# Nanobody mutations against an Amycolatopsis carrier domain

Target, a carrier domain-containing protein from Amycolatopsis pithecellobii: MVNQTKQISEADAIRSWLRQQISQHTDRSLDLLENDVPLSSYGMDSISAISLAVEIEERYGLELDTDTLWEYRTIDRLVQLLTTLTPA

Starting nanobody (VHH): QVQLQESGGGLVQAGGSLRLSCAASGRTSSIYEVGWFRQAPGKEREFVAAVELSDGITYNADSVKGRFTISRDNAKNTVSLQMNSLKPEDTAVYYCAAEDRSAGNFFVYNYWGQGTQVTVSS

Folding the sequences together gives this model.
């Protein structure tokens, strides 16, 4: 039995929240979201893309510039970034 | 303004291969990423693969991993999709699309080609 505990669960919580927001903005069910493809792959329009970025900034108390969002544009990369930038 | 032109589609038997090309023209200096999408009749358009033009990092949808390979040729402003082990389920119109690094356009493919038909017979 693999016991993956609270520290790994923090990254999992961020991933779960991101997937919910992306699902809502793209009208895609959660099981259709792949963690390692670009967010643009879901056919997101510009309004939804801006809204998602704002939601991330508000949830995590961050200011994300456009270059950072381009660099971290998969769910997995965003989880890595947010885990690094978010105080414990 | 960027224009994208797909080529290389056609009819092929299951198990066969095709190579699609996407040629970009116009103001291409701001294009950051090129991807391929496909749409079968009566289905939603779905992501296939993408490549970042600066460093060559690639992305593949799960449905094509191990069978399709996306590659770039920056000198020719082209991106290619090598499609191996084709299945009838791969039958679709294939579109190339490009992401522009313009302000406010992140997470969005801004330019789209007209599409090229790929038909895989069983």
């Amino acid at each position: 039995m693999v016991n993956q505990t609270k520290q790994i669960s923090e990254a999992d919580a961020i991933r779960s929240w991101l997937r919910q927001q992306i699902s809502q903005h793209t009208d895609r069910s959660l099981d259709l979201l792949e963690n390692d493809v670009p967010l643009s792959s879901y056919g997101m329009d510009s309004i939804s893309a801006i809204s998602l970025a704002v939601e991330i900034e508000e949830r995590y108390g961050l200011e994300l510039d456009t270059d950072t969002l381009w660099e971290y544009r998969t769910i997995d990369r965003l989880v890595q970034l947010l885990t690094t930038l978010t105080p414990a | 303004q960027v224009q994208l032109q797909e080529s290389g589609g056609g009819l092929v038997q299951a198990g066969g291969s095709l190579r699609l090309s996407c040629a970009a023209s116009g103001r291409t200096s701001s294009i950051y990423e090129v991807g391929w999408f496909r749409q079968a009749p009566g289905k939603e358009r779905e992501f296939v693969a993408a490549v970042e033009l600066s460093d060559g990092i690639t992305y593949n949808a799960d449905s094509v991993k191990g069978r399709f390979t996306i590659s770039r040729d920056n000198a020719k402003n082209t991106v290619s999709l090598q499609m191996n082990s084709l299945k009838p389920e791969d039958t679709a119109v294939y579109y190339c699309a490009a992401e522009d690094r313009s302000a406010g356009n992140f997470f969005v493919y801004n330019y789209w080609g007209q599409g090229t038909q790929v038909t895989v017979s069983s």

The target site combines hydrophobic residues (Leu39, Met44, Ala49, Ile50, Leu69, Trp70) with polar ones (Ser40, Ser41, Asp45, Ser46) and the basic pair Arg73 and Arg77. The binder's CDR3 covers the hydrophobic patch, while CDR1 and CDR2 meet the arginines. Numbering is sequential along each chain, without an antibody numbering scheme.

All structures and binding changes here are predicted by computer, and none is measured in the lab. Each round mutates the template, meaning the best binder so far, and is compared with it.

## Round 1

Arg101Val + Phe106Ile + Phe107Leu ranks about level with the starting design, which stays the template. Val101 gives up the salt bridge to target Asp67 and the contact with Trp70. Ile106 keeps only target Thr66 and Leu69, and Leu107 loses Met44, while binder Val108 gains Asp45. The contacts do not explain why these losses cost so little.

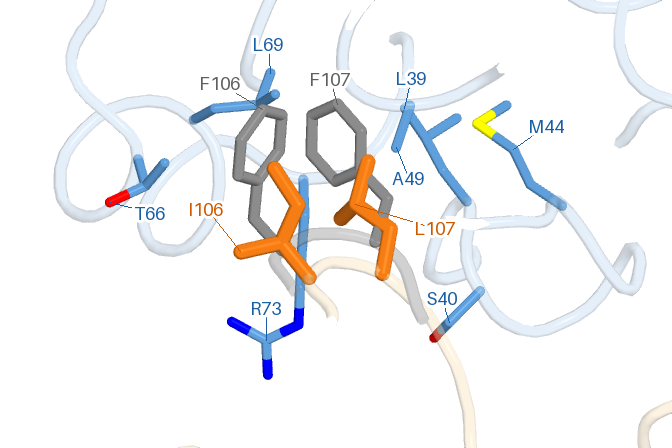
Phe106Ile and Phe107Leu near target Leu39, Thr66 and Leu69, with old side chains gray, new ones orange and target residues blue. The close-ups each come from a single predicted structure, whose polar contacts are dashed; the description keeps to bonds found in a majority of the models.

## Round 2

Tyr59Asn + Phe106Leu + Tyr109Leu is computed to be strongly unfavorable, and no reliable complex emerges. In the template, Tyr59 hydrogen-bonds to target Arg77, Phe106 spreads across the hydrophobic patch and Tyr109 rests on Ser40. Removing three rings at once probably takes away too much packing.

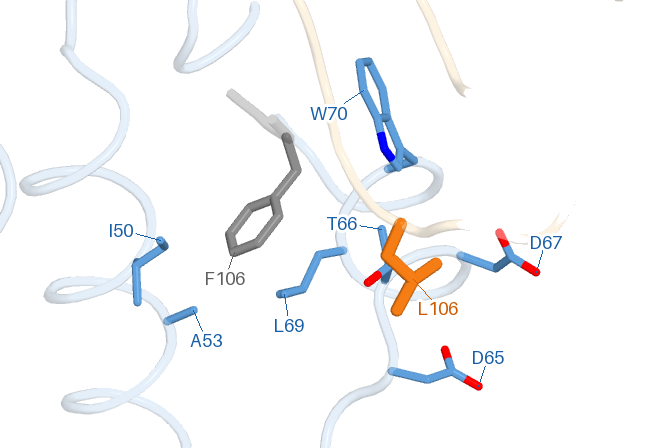
Phe106Leu laid onto the template's pose, near target Ile50, Thr66 and Trp70.

## Round 3

Tyr32Phe + Gly104Ala + Val108Ile leaves the ranking essentially unchanged, and the template stays. Without the hydroxyl, Phe32 keeps target Trp70 but loses Arg73. Positions 104 and 108 have little contact before or after. Binder Glu99 leaves target Trp70 and Arg101 loses its salt bridge, so that bridge again appears dispensable.

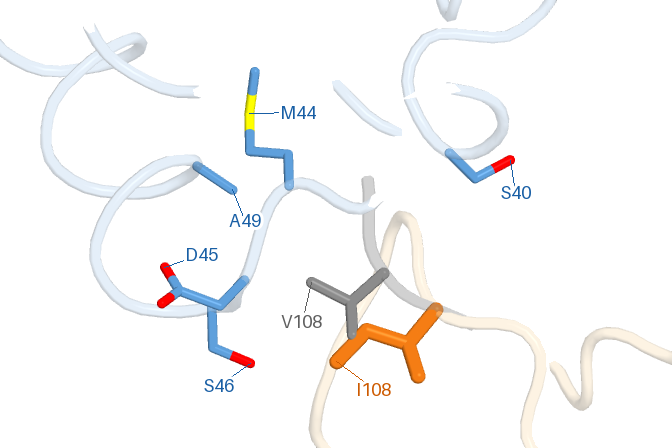
Val108Ile beside target Ser40, Met44 and Ser46.

## Round 4

With Tyr32Asn + Tyr59Leu + Asp100Tyr, the modelled interaction gets much weaker and the binder's placement becomes uncertain. Tyr32 lies against target Trp70 and Arg73 in the template, whereas Asp100 only grazes Trp70. Leucine cannot make Tyr59's hydrogen bond to target Arg77, one possible cause among three simultaneous changes.

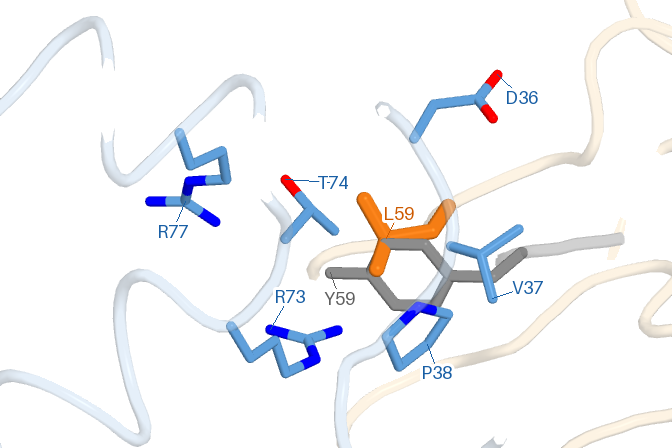
Tyr59Leu near target Pro38, Thr74 and Arg77.

## Round 5

Tyr32Arg + Gly104Pro + Phe106Trp ranks better and becomes the template. Arg32 keeps target Trp70 and lets go of Arg73. Trp106 holds target Ile50, Thr66 and Trp70, trading Ala49, Ala53 and Leu69 for Ser46. Pro104 makes little contact but may stiffen CDR3.

Hydrogen bonds also appear from binder Asn105 to the target's Ser46 backbone and from Glu99 to Trp70, and Phe107 gains Asp45. This round alone cannot divide the credit.

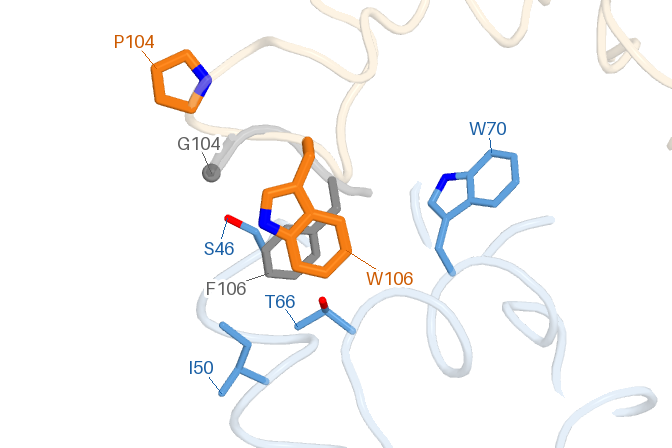
Phe106Trp and Gly104Pro near target Ser46, Ile50 and Trp70, with the old binder laid onto the new pose.

## Round 6

Ile57Val + Glu99Arg + Tyr109Gly ranks far worse, leaving no dependable structure. Ile57 only brushes target Arg77, so the other mutations are likelier causes. Arg99 replaces the acid that hydrogen-bonds to target Trp70 with a positive charge near Arg73, and Gly109 removes the ring resting on Ser40.

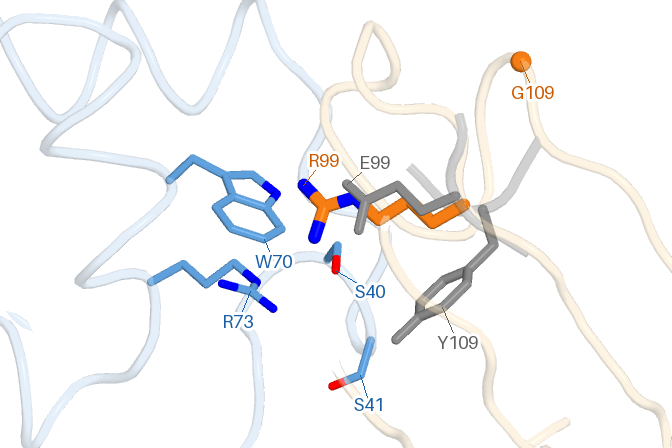
Glu99Arg and Tyr109Gly laid onto the template's pose, near target Ser40, Trp70 and Arg73.

## Round 7

Glu52Phe + Asn105Tyr + Phe107Gln is computed to be unfavorable, and the binder shifts on the target. Phe52 swaps the salt bridge to target Arg73 for packing on Pro38, Trp70 and Arg73. Tyr105 abandons the Ser46 hydrogen bonds for the target's hydrophobic patch. Gln107 bonds to Ser46 but loses phenylalanine's broad packing. New links, including binder Asp55 to target Arg73, apparently do not compensate.

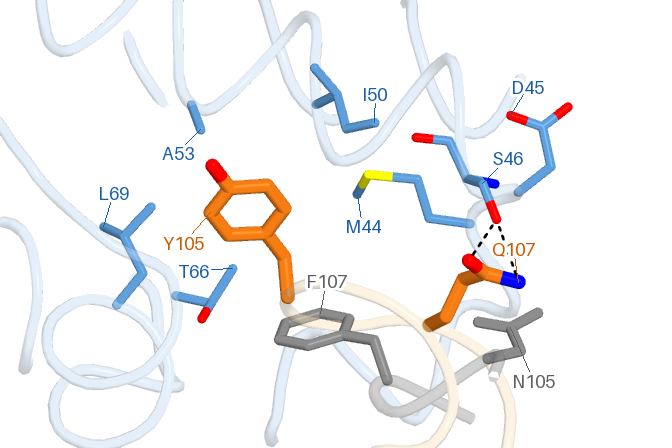
Phe107Gln and Asn105Tyr near target Met44, Ser46, Ile50 and Leu69.

## Round 8

Arg32Tyr, a return to the starting residue, makes the modelled interaction weaker, so Arg32 stays. Tyrosine touches both target Trp70 and Arg73, where arginine touches only Trp70. However, binder Trp106 loses target Ser46, and Phe107 loses Leu39 and Met44. This single change shows that position 32 matters in the template, perhaps by affecting how CDR3 sits.

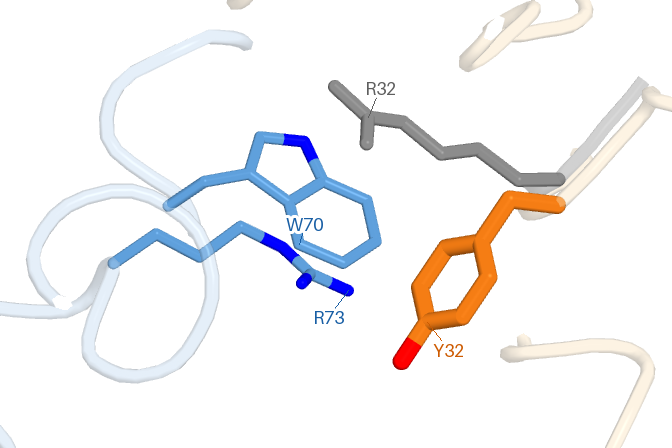
Arg32Tyr beside target Trp70 and Arg73.

## Round 9

For Trp106Leu + Phe107Ile + Val108Asn, the ranking falls sharply and no convincing complex forms. The two template rings cover target Leu39, Met44, Ile50 and Trp70, and Val108 touches Asp45. Lost packing is plausible, but round 1 tolerates aliphatic residues at both 106 and 107. The particular side chains, Asn108 or the changed template may therefore matter.

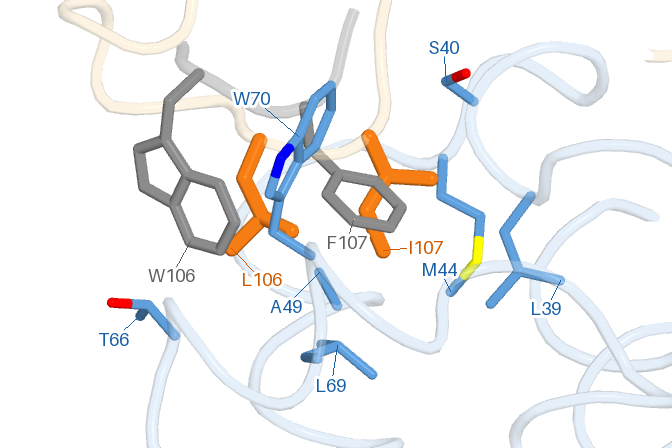
Phe107Ile and Trp106Leu near target Leu39, Met44, Thr66 and Trp70.

## Round 10

Tyr59Trp + Asn105Leu + Trp106Arg is computed to be very unfavorable, and the binding geometry is unresolved. Trp59 lacks the hydroxyl for target Arg77, Leu105 has no polar side chain for Ser46, and Arg106 puts a charge where a ring covers Ile50 and Trp70. Any of these could be responsible.

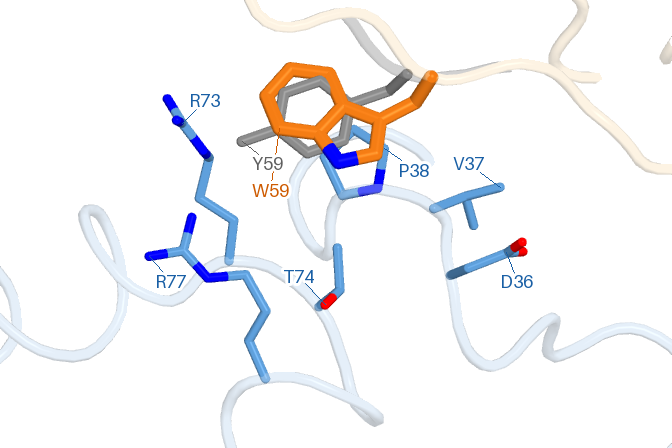
Tyr59Trp near target Pro38, Thr74 and Arg77.

## Round 11

Asn105Ser ranks far worse on its own. Asparagine hydrogen-bonds to target Ser46, including its backbone, while the shorter serine hardly reaches it. Binder Trp106 exchanges its packing on Ser46 for a backbone hydrogen bond, and Phe107 loses target Leu39 and Asp45. The amide's reach seems to anchor this stretch of CDR3, so Asn105 stays.

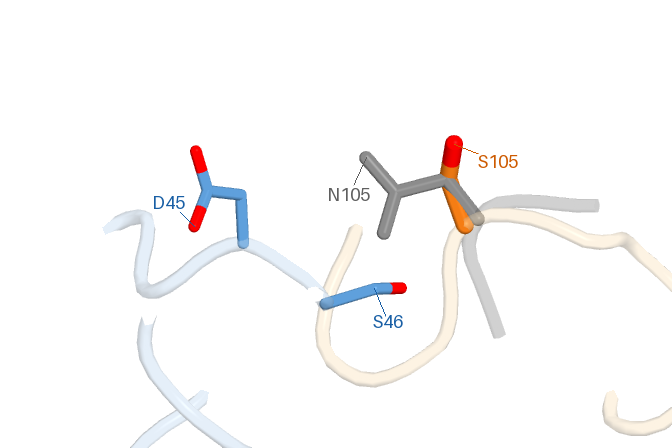
Asn105Ser beside target Asp45 and Ser46.

## Round 12

With Val108Gly, the modelled interaction gets stronger, and this variant becomes the template. Valine packs against target Asp45, whereas glycine only skims Ser40 and Met44. The gains lie elsewhere: binder Pro104 makes a backbone hydrogen bond to target Ser46, and Asn105 reaches Asp45. Removing the branched side chain probably lets the loop settle closer.

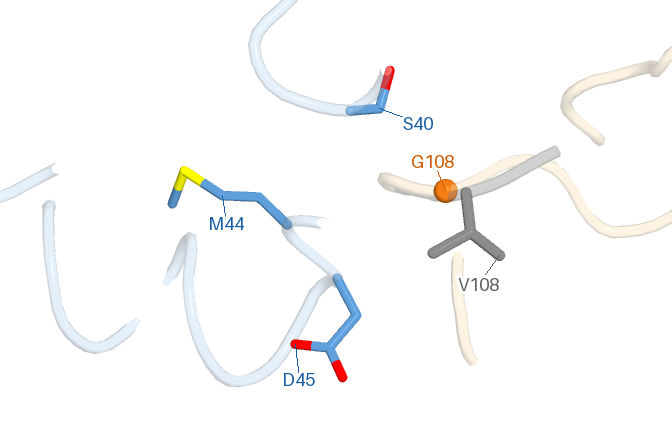
Val108Gly near target Ser40, Met44 and Asp45.

## Round 13

Glu52Pro + Phe107Lys + Tyr109Val ranks much worse and yields no trustworthy pose. Proline removes Glu52's salt bridges to target Arg73 and Arg77. Lysine brings a charge to the largely hydrophobic surface around target Leu39, Met44 and Leu69, and valine shortens the side chain resting on Ser40. Their separate costs are unknown.

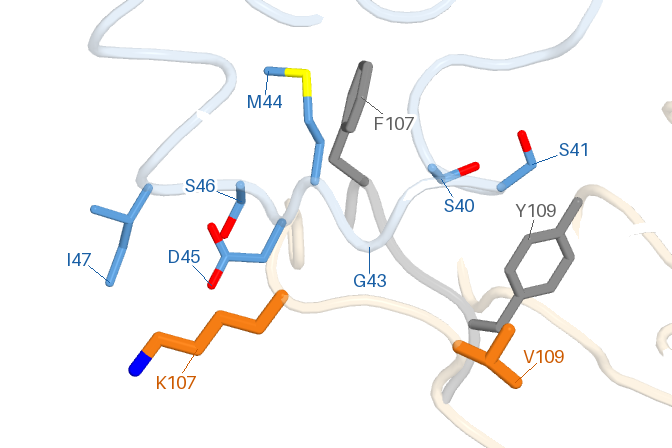
Phe107Lys and Tyr109Val laid onto the template's pose, near target Ser40, Met44 and Asp45.

## Round 14

Glu52Trp alone is computed to be highly unfavorable, with no credible placement of the binder. Glutamate pairs with both target Arg73 and Arg77, and tryptophan removes that charge while adding bulk. Together with the setbacks involving Phe52 and Pro52, this suggests that the arginines need an acidic partner here.

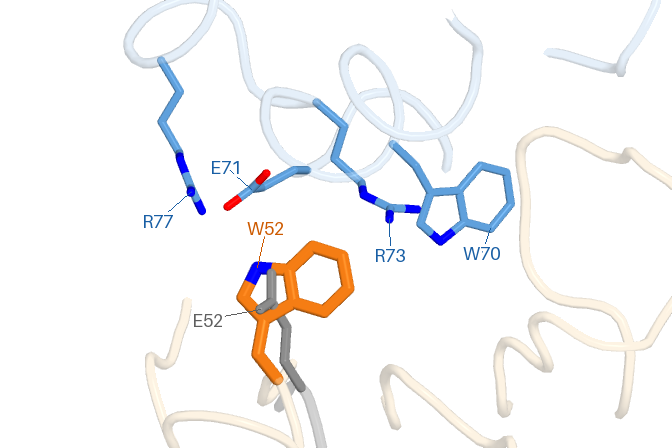
Glu52Trp near target Trp70, Arg73 and Arg77.

## Round 15

Gly108Arg makes the modelled interaction far weaker. Unlike glycine, arginine packs against target Gly43 and Asp45, but it forms no salt bridge. Meanwhile binder Trp106 loses target Ser46, Phe107 loses Asp45 and Tyr59 loses its packing on Arg77. The long side chain seems to displace more useful contacts, and Gly108 stays.

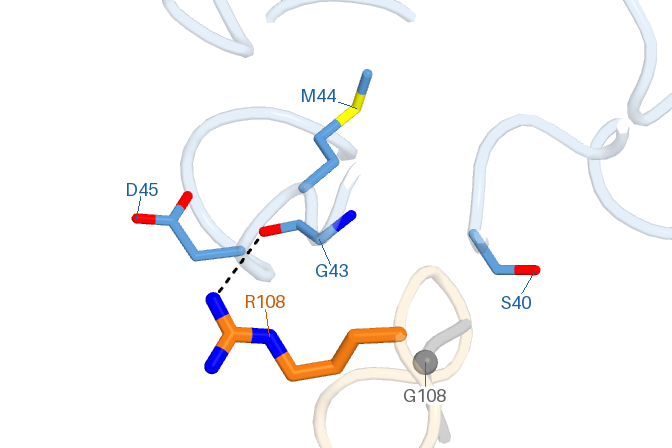
Gly108Arg near target Gly43, Met44 and Asp45.

## Round 16

Arg32Gln + Glu33Leu + Gly108Ser is computed to be favorable and becomes the template. Gln32 keeps the packing on target Trp70 and adds a hydrogen bond. Leu33 trades a salt bridge to target Arg73 for hydrophobic contact with Pro38, and Ser108 stays small and makes little contact.

Binder Tyr109 gains a hydrogen bond to target Ser41, Tyr59 reaches Arg73 and Arg101 returns to Trp70. The two contacts gained in round 12 disappear, as does Phe107's contact with target Arg73. No single mutation can be credited.

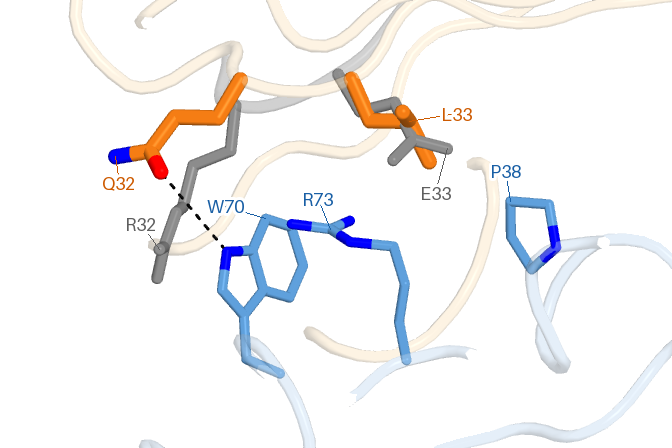
Glu33Leu and Arg32Gln near target Pro38, Trp70 and Arg73.

## Round 17

Tyr59His + Phe107Tyr + Tyr109Phe is computed to be roughly neutral, so the template stays. His59 hydrogen-bonds to target Asp36 in place of Arg77. Tyr107 keeps most of the packing, exchanging target Leu69 for Trp70, while Phe109 loses Ser40 and the hydrogen bond to Ser41. Retaining the rings, along with a new salt bridge from binder Glu99 to target Arg73, may offset the losses.

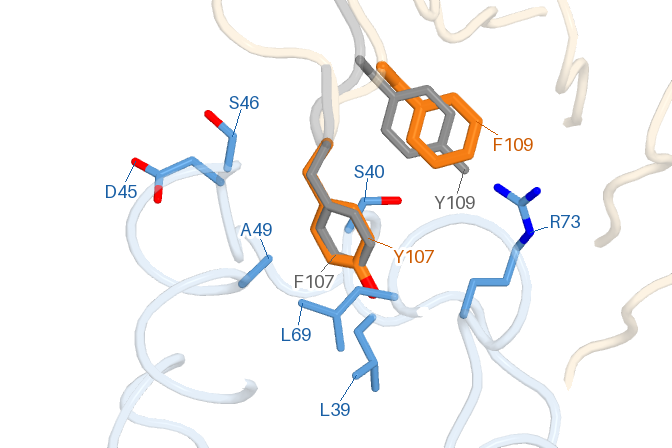
Phe107Tyr and Tyr109Phe near target Leu39, Ser40, Ala49 and Leu69.

## Final design

The best design overall comes from round 16: QVQLQESGGGLVQAGGSLRLSCAASGRTSSIQLVGWFRQAPGKEREFVAAVELSDGITYNADSVKGRFTISRDNAKNTVSLQMNSLKPEDTAVYYCAAEDRSAPNWFSYNYWGQGTQVTVSS

It carries Tyr32Gln + Glu33Leu + Gly104Pro + Phe106Trp + Val108Ser, ranks far better than the start and has a confidently predicted interface.

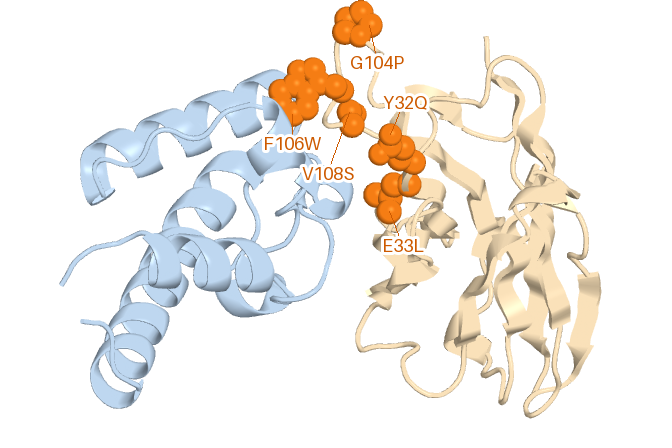
The final complex, with the target pale blue, the binder pale orange and the side chains that differ from the start as orange spheres.

## What the target wants

The predictions favor a CDR3 with Trp106 against target Ser46, Ile50 and Thr66, and an aromatic ring at 107 over Leu39, Met44 and Ala49. Single mutations give the clearest support for an amide at 105 to bond with target Ser46, an acid at 52 for Arg73 and Arg77, and a small residue at 108.

Around this core, the best model has Gln32 on target Trp70, Leu33 on Pro38, Tyr59 on Arg77 and Tyr109 on Ser40 and Ser41. Related rings at 59, 107 and 109 are tolerated together. The salt bridges from binder positions 33 and 101 appear optional.

The predictions argue against shortening Asn105, replacing Glu52 with a hydrophobic residue, placing arginine at 108 or restoring Tyr32. Charges at 106 or 107 and loss of the ring at 59 or 109 also fare poorly, though only in combined mutations. An extra contact is no guarantee of improvement, especially when CDR3 loses its packing around target Ser46.